# Mutating a minibinder against a putative phage metallopeptidase domain

The target is a putative phage metallopeptidase domain-containing protein from Thermoprotei.

Target sequence: MRENIVSRIRYEPARDVESLARDIVSKLGMNWIRLDNVGFIRSYGSRSSAVARIYGLPRVFQSAFGLEPLYVIEVISEKYDSLQFERKVEVLIHELLHIPSNFSGGLRPHGRIVNGARVKKLARIYFMKKGS

Starting binder: SREALEELLEEILQRFGKEEEKRAFLIRAMFLSTVVREYAEGRLSEEEFRRDAEEAIDAASNLVEENLGKEAAEEFVREVEEKLS

Structure prediction before any mutation:
Amino acid sequence: MRENIVSRIRYEPARDVESLARDIVSKLGMNWIRLDNVGFIRSYGSRSSAVARIYGLPRVFQSAFGLEPLYVIEVISEKYDSLQFERKVEVLIHELLHIPSNFSGGLRPHGRIVNGARVKKLARIYFMKKGS
Amino acid sequence: SREALEELLEEILQRFGKEEEKRAFLIRAMFLSTVVREYAEGRLSEEEFRRDAEEAIDAASNLVEENLGKEAAEEFVREVEEKLS
């Protein structure tokens, strides 16, 4: 039984996250990611243990409403905002890697492509290019 | 079932009049649908699922209440929980 009323979660556009994600995609050459079809939001009051989350548009909604594939990346303010910039880059690379090469609205699982070692490698490449 | 849940979400989405409100609810529908899929595919623990699903349901029901009223929001929550149980 739920015993307490959970505080309402507030959402807002995350322009800082969008700007960083665009720079990451550009510098890393992640050209399968159609950024005009990716939304970025920040939440306040989430109880999730996650730092960020990604949502994909199910195919049934794409068919029913004539929509292109879409994604939303949420950062959870309580866990994301205080991170060092290097960690913020790693978090966003991780979420972006979940977007499959066919940009289907589905999500790539953890494994060969979405993993900690690959995220750290891509982050090092990002910072080399940012410093140039 | 997930199919039944997605049909419910689709039906509710049709009841929103303004495009802004439709887009907002669509994001909540994406959230809830993703949480359910991730759990079904073994990528969320039972505790993570319970917490994230409750949060996703709350986020969606808040928009239903704001746009369609309190009674619609209460019915929405009952139907979603039924389809997830």

Every structure and outcome here is a computed prediction, with no lab measurement behind it.

## Leu13 to Ala, Arg28 to Glu

What happens when the binder's first helix takes Ala13 and its second takes Glu28? The variant ranks far lower than the starting design. Leu13 rests against the target's Phe61 and Phe65, which the small alanine no longer reaches. Arg28 lies against the target's Tyr11, whereas Glu28 forms salt bridges with the target's Arg118 and Lys121 in a different pose. New salt bridges need not mean a better interface.

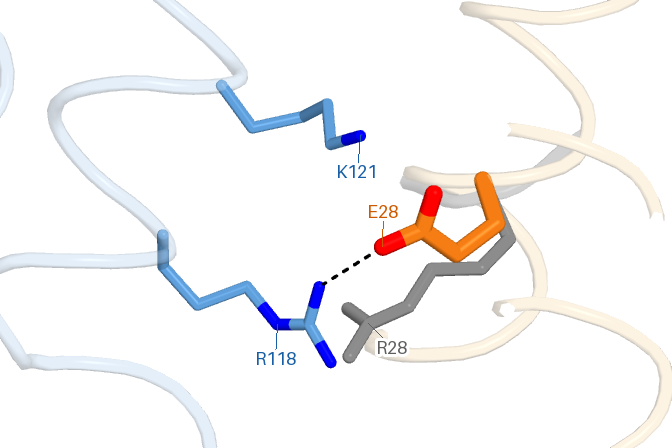
Arg28 to Glu near the target's Arg118 and Lys121, with the old binder laid onto the new pose, the old side chain gray, the new one orange and target residues blue. These views use one predicted model apiece and draw its polar contacts as dashes; the text goes by what most predictions agree on, which may be fewer bonds.

## Glu38 to Asp, Glu55 to Lys

How do Asp38 in helix 2 and Lys55 in helix 3 fare? They come out far behind, with no reliable predicted pose. Glu38 only grazes the target's Leu107, but Glu55 hydrogen-bonds to the target's Ser46 and Arg47 backbone and forms a salt bridge with its Arg53. Putting a positive charge beside that arginine is the likelier problem.

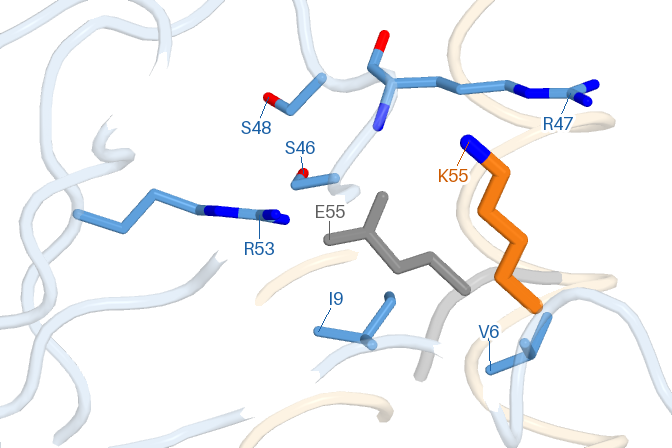
Glu55 to Lys among the target's Ile9, Ser46, Arg47 and Arg53.

## Phe31 to Met, Arg43 to Gln

What about Met31 in helix 2 with Gln43 in the following loop? The pair ranks higher and becomes the best design so far. Phe31 contacts the target's Arg53 and Tyr55, while the flexible methionine settles against its Tyr11 and Tyr55. Gln43 keeps the arginine's contact with the target's Pro109 and adds hydrogen bonds to its His110, including the backbone. Either mutation could account for the gain.

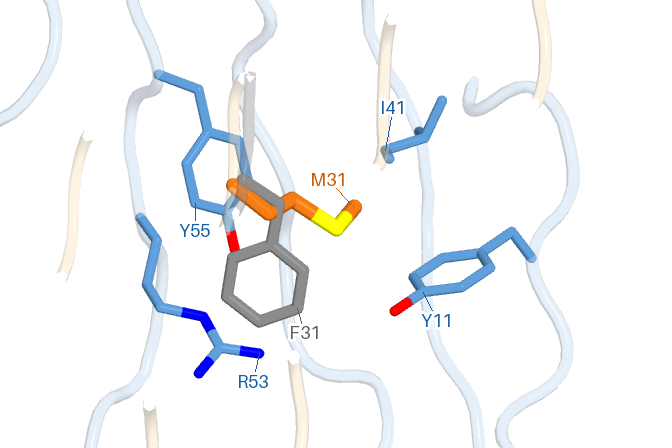
Phe31 to Met beside the target's Tyr11, Arg53 and Tyr55.

## Glu48 to Lys, Arg51 to Lys

Do two lysines in helix 3 make a difference? The prediction is about level, and neither is kept. Binder position 48 only brushes the target's loop around Ser49, whichever charge it carries. Lys51 makes lighter contact with the target's Arg47 than Arg51 does, at no evident cost.

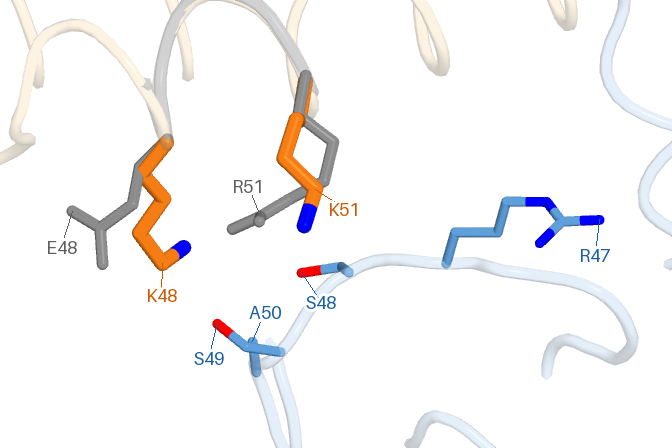
Arg51 to Lys and Glu48 to Lys beside the target's Arg47 through Ala50.

## Leu26 to Ala, Arg28 to Lys, Glu55 to Gln

Where do Ala26 and Lys28 in helix 2, plus Gln55 in helix 3, leave the design? It falls far behind, and its placement becomes uncertain. Alanine removes much of the side chain that covers the target's Leu57 and Phe61, lysine alters the group lying on its Tyr11, and neutral glutamine cannot form a salt bridge with its Arg53. All three may contribute.

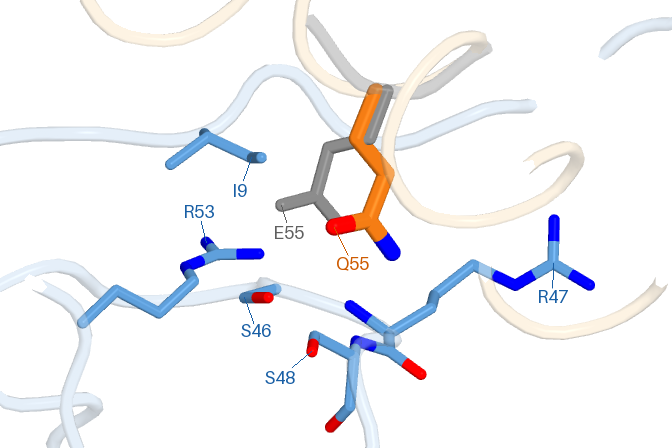
Glu55 to Gln near the target's Ser46, Arg47 and Arg53, with the variant laid onto the earlier pose.

## Arg28 to Tyr

How does an aromatic ring do at position 28 of helix 2? It ranks far lower. Arg28 leans on the target's Tyr11, but Tyr28 finds no stable partner. Contacts also shift in helix 1, where Glu10 leaves the target's Phe61, Ala64 and Phe65 for its Val60. This lone mutation suggests that arginine, whose flat, charged tip suits an aromatic neighbor, helps seat the whole binder.

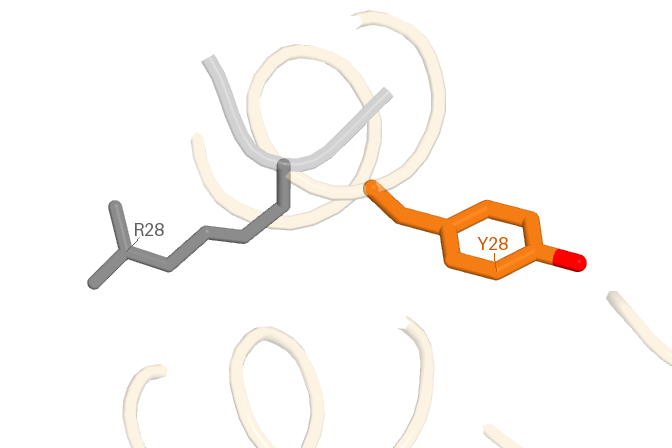
Arg28 to Tyr, with the old binder laid onto the new pose and no target residue close enough to draw.

## Gln14 to Asp, Met30 to Ile, Asn62 to Gln

What comes of one mutation in each helix? This variant comes out far behind. Asp14 still touches the target's Phe65, and Gln62 preserves the hydrogen bond to its Arg8. The clearest change is at position 30: methionine spans the target's Tyr55, Gly56, Leu57, Tyr71 and Val72, while the shorter, branched isoleucine misses the last two. That lost reach is a plausible cause.

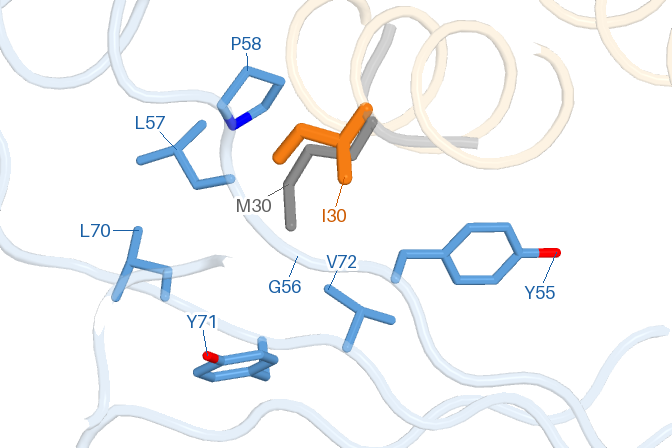
Met30 to Ile among the target's Tyr55, Gly56, Leu57, Tyr71 and Val72.

## Arg28 to Ser, Arg37 to His

What follows from replacing two arginines in helix 2? The design ranks lower. Serine gives up the contact with the target's Tyr11, and histidine loses a faint one with its Gly106 and Leu107. Given the previous trial at position 28, the first loss probably matters more.

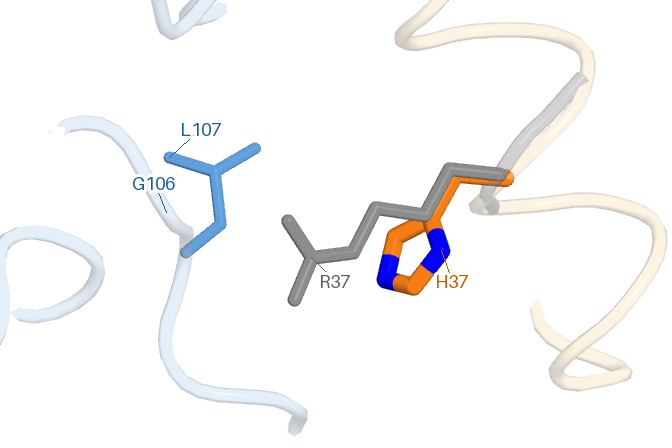
Arg37 to His near the target's Gly106 and Leu107.

## Met30 to Glu, Glu66 to Ser

How does the binder take Glu30 in helix 2 and Ser66 in helix 3? It drops far behind in the prediction, with no dependable pose. Glutamate would put a charge into the largely nonpolar patch that Met30 covers, around the target's Leu57 and Val72, which is probably costly. Serine also removes the charge that lets Glu66 pair with the target's Arg8.

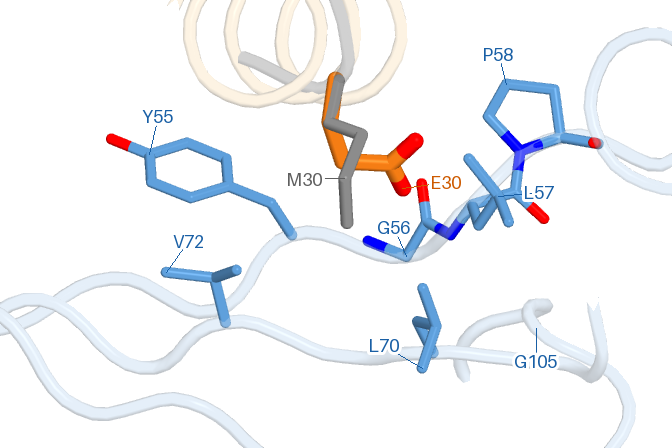
Met30 to Glu near the target's Tyr55, Leu57 and Val72, with the variant laid onto the earlier pose.

## Ile27 to Val, Glu48 to Arg, Asn62 to Ala

What do Val27 in helix 2 and Arg48 and Ala62 in helix 3 do together? They come out ahead, and all three join the best design so far. Valine, like isoleucine, just brushes the target's Ile41 and Val72. Arg48 extends a light contact with the target's Ser49 to its Ser48, Ala50 and Arg53, while Ala62 gives up a hydrogen bond to its Arg8. These contacts do not explain the gain, though alanine's preference for helices might help.

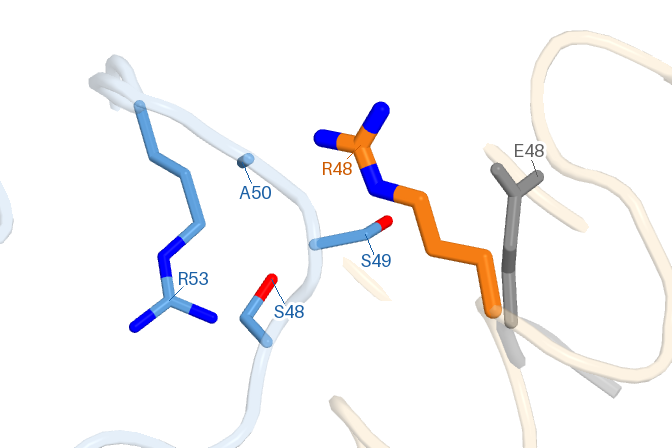
Glu48 to Arg beside the target's Ser48, Ser49, Ala50 and Arg53.

## Met31 to Phe, Gln43 to Arg

What if helix 2 and its loop regain these starting residues? The result ranks far lower. Phe31 trades the target's Tyr11 for its Arg53, and Arg43 keeps the target's Pro109 but loses the hydrogen bond to its His110 backbone. Glu55 also loses its bond to the target's Arg47 backbone. This supports Met31 and Gln43 as a pair, without separating their roles.

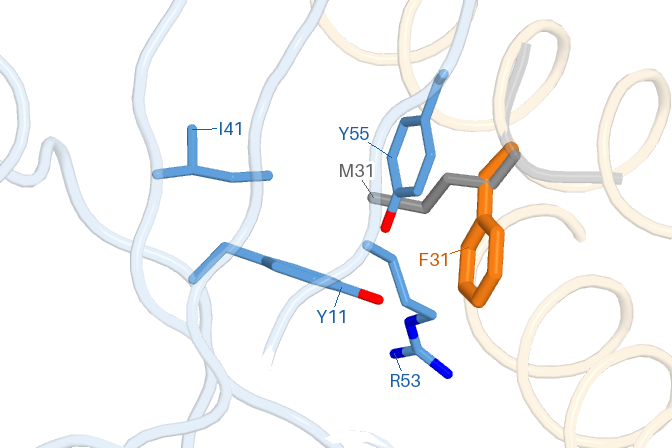
Met31 to Phe beside the target's Tyr11, Arg53 and Tyr55.

## Val27 to Ala, Met30 to Phe, Asp52 to Ala

How do Ala27 and Phe30 in helix 2 fare with Ala52 in helix 3? They finish far behind, without a trustworthy pose. Phenylalanine is nonpolar, but its rigid ring may not fit where methionine bends. Ala52 also cannot reproduce aspartate's hydrogen bond to the target's Ser48 or salt bridge with its Arg53. Val27 has little contact to lose.

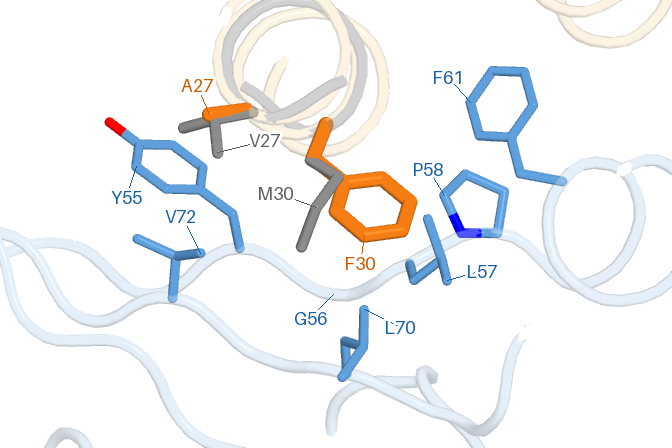
Met30 to Phe and Val27 to Ala near the target's Tyr55, Leu57 and Val72, with the variant laid onto the earlier pose.

## Glu10 to Ile

What does isoleucine do at position 10 of helix 1? It ranks higher and is carried into the best design so far. Glu10 holds a charge against the target's nonpolar Phe61, Ala64 and Phe65. Isoleucine keeps those contacts and adds the target's Val60, while the binder's Glu6 gains contact with Phe61. The single mutation earns the credit, probably because it matches this oily surface better.

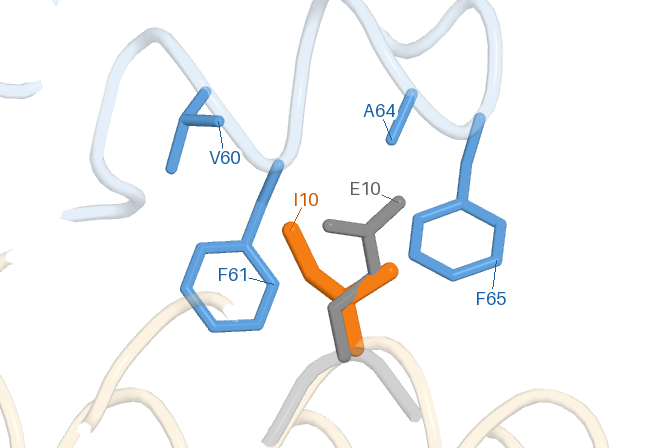
Glu10 to Ile against the target's Val60, Phe61, Ala64 and Phe65.

## Arg28 to Lys, Asp52 to Asn

What is the effect of conservative swaps in helices 2 and 3? The variant comes out behind. Lys28 still lies on the target's Tyr11, but neutral Asn52 loses the salt bridge with the target's Arg53 and the hydrogen bond to its Ser48. The binder's Arg51 also slips off the target's Arg47. The missing charge is the more visible explanation, though lysine may share the blame.

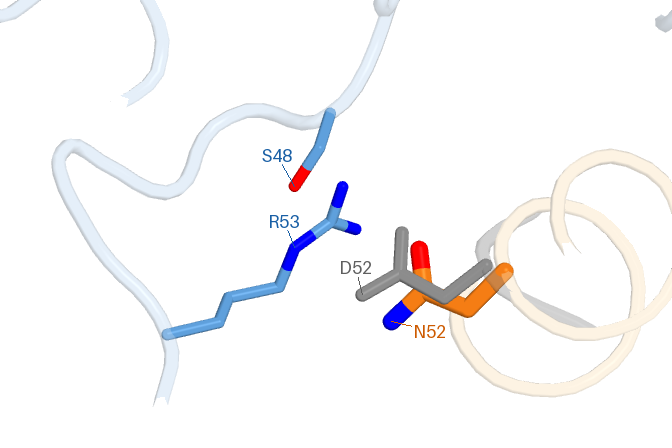
Asp52 to Asn beside the target's Ser48 and Arg53.

## Glu6 to Asp, Met30 to Arg, Met31 to Phe

Where does Asp6 in helix 1 rank alongside Arg30 and Phe31 in helix 2? Far lower, and the prediction settles on no clear pose. Arg30 would bring a bulky charge into the nonpolar patch around the target's Leu57, a likely source of trouble. Asp6 also shortens a side chain resting on the target's Pro58, Val60 and Phe61, and Phe31 replaces the methionine between its Tyr11 and Tyr55.

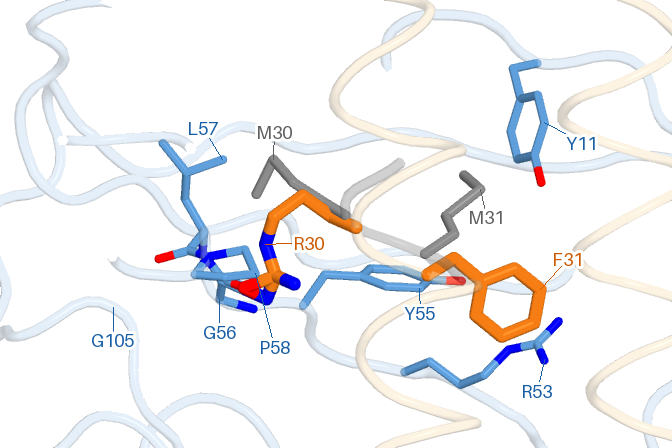
Met30 to Arg and Met31 to Phe near the target's Tyr11, Tyr55 and Leu57.

## Gln43 to Val, Arg51 to Tyr

How do valine in the loop and tyrosine in helix 3 compare? The pair ranks lower. Valine's side chain cannot hydrogen-bond, and position 43 loses both Pro109 and His110 of the target. Tyr51 stays against the target's Arg47 but drops the bond to its backbone. Since position 51 tolerates lysine in an earlier trial, losing Gln43 may weigh more.

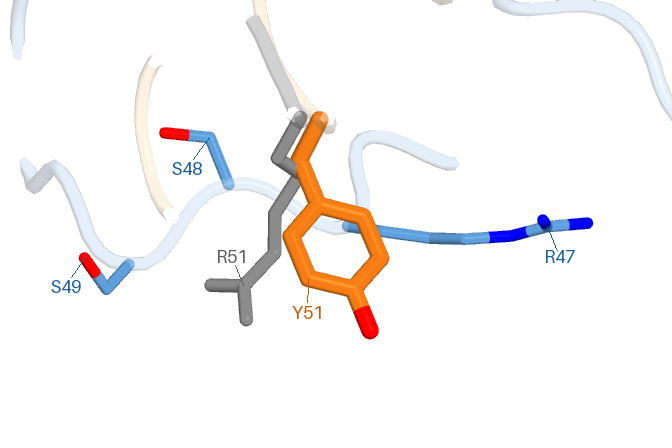
Arg51 to Tyr beside the target's Arg47, Ser48 and Ser49.

## Gln14 to Glu, Arg48 to Glu

Do glutamates in helices 1 and 3 change the ranking? It stays about the same, and they are not kept. Glu14 touches the target's Phe65 just as glutamine does, while Glu48 loses the arginine's faint contacts around the target's Ser49. This suggests that Arg48 is not the main source of the earlier three-mutation gain.

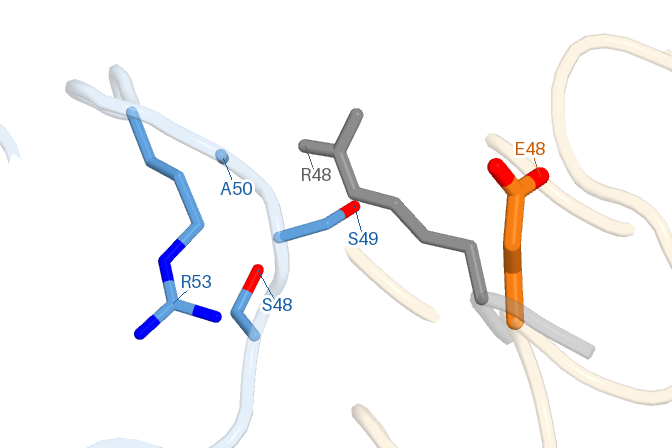
Arg48 to Glu near the target's Ser48, Ser49, Ala50 and Arg53.

## Ile10 to Phe, Ser61 to Trp

What do large rings in helices 1 and 3 bring? The design comes out behind. Trp61 gains a contact with the target's Val6 that serine lacks, but Phe10 loses the target's Val60. Nearby, the binder's Glu6 and Leu9 both come away from the target's Phe61. The ring at position 10 may be too bulky to let helix 1 sit closely.

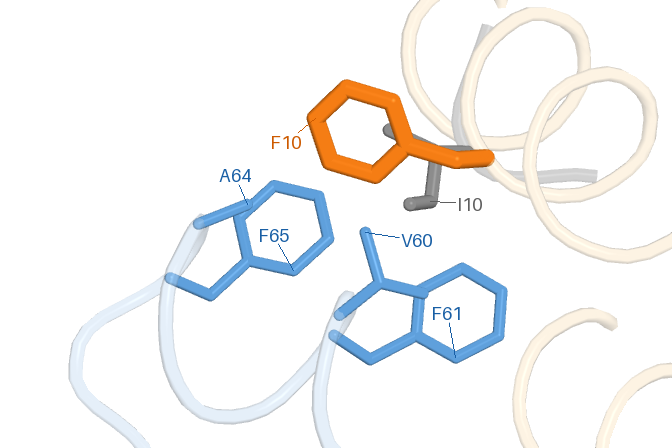
Ile10 to Phe against the target's Val60, Phe61, Ala64 and Phe65.

## The final design and what the target wants

The best design overall carries Glu10 to Ile, Ile27 to Val, Phe31 to Met, Arg43 to Gln, Glu48 to Arg and Asn62 to Ala. It ranks far higher than the start, and its interface is confidently predicted.

Final binder: SREALEELLIEILQRFGKEEEKRAFLVRAMMLSTVVREYAEGQLSEERFRRDAEEAIDAASALVEENLGKEAAEEFVREVEEKLS

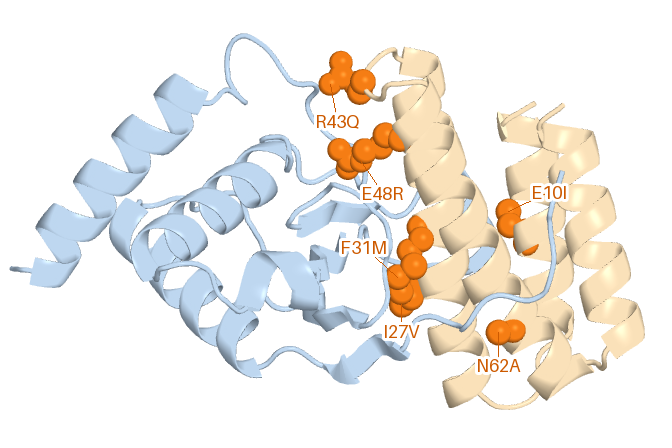
The final complex, with the target pale blue, the binder pale orange and side chains that differ from the start as orange spheres.

The predictions favor nonpolar side chains of moderate size over the target's Leu57, Val60, Phe61 and Phe65, supplied by the binder's Leu9, Ile10, Leu13 and Leu26. In helix 2, they favor Arg28 on the target's Tyr11, Met31 between its Tyr11 and Tyr55, and a long, flexible Met30 reaching from its Tyr55 to Val72. Every variant replacing Met30 ranks far lower, although each carries other mutations too.

On the polar side, they favor acidic Asp52 and Glu55 facing the target's Arg53 and the loop around its Ser46 and Ser48, with Gln43 hydrogen-bonding to its His110. Binder position 48 accepts either charge, and position 62 can do without its hydrogen bond.

The changes to avoid, as far as these predictions go, are replacing Arg28, removing the negative charge at 52 or 55, placing a charge at 10 or 30, and probably crowding 10, 30 or 31 with an aromatic ring.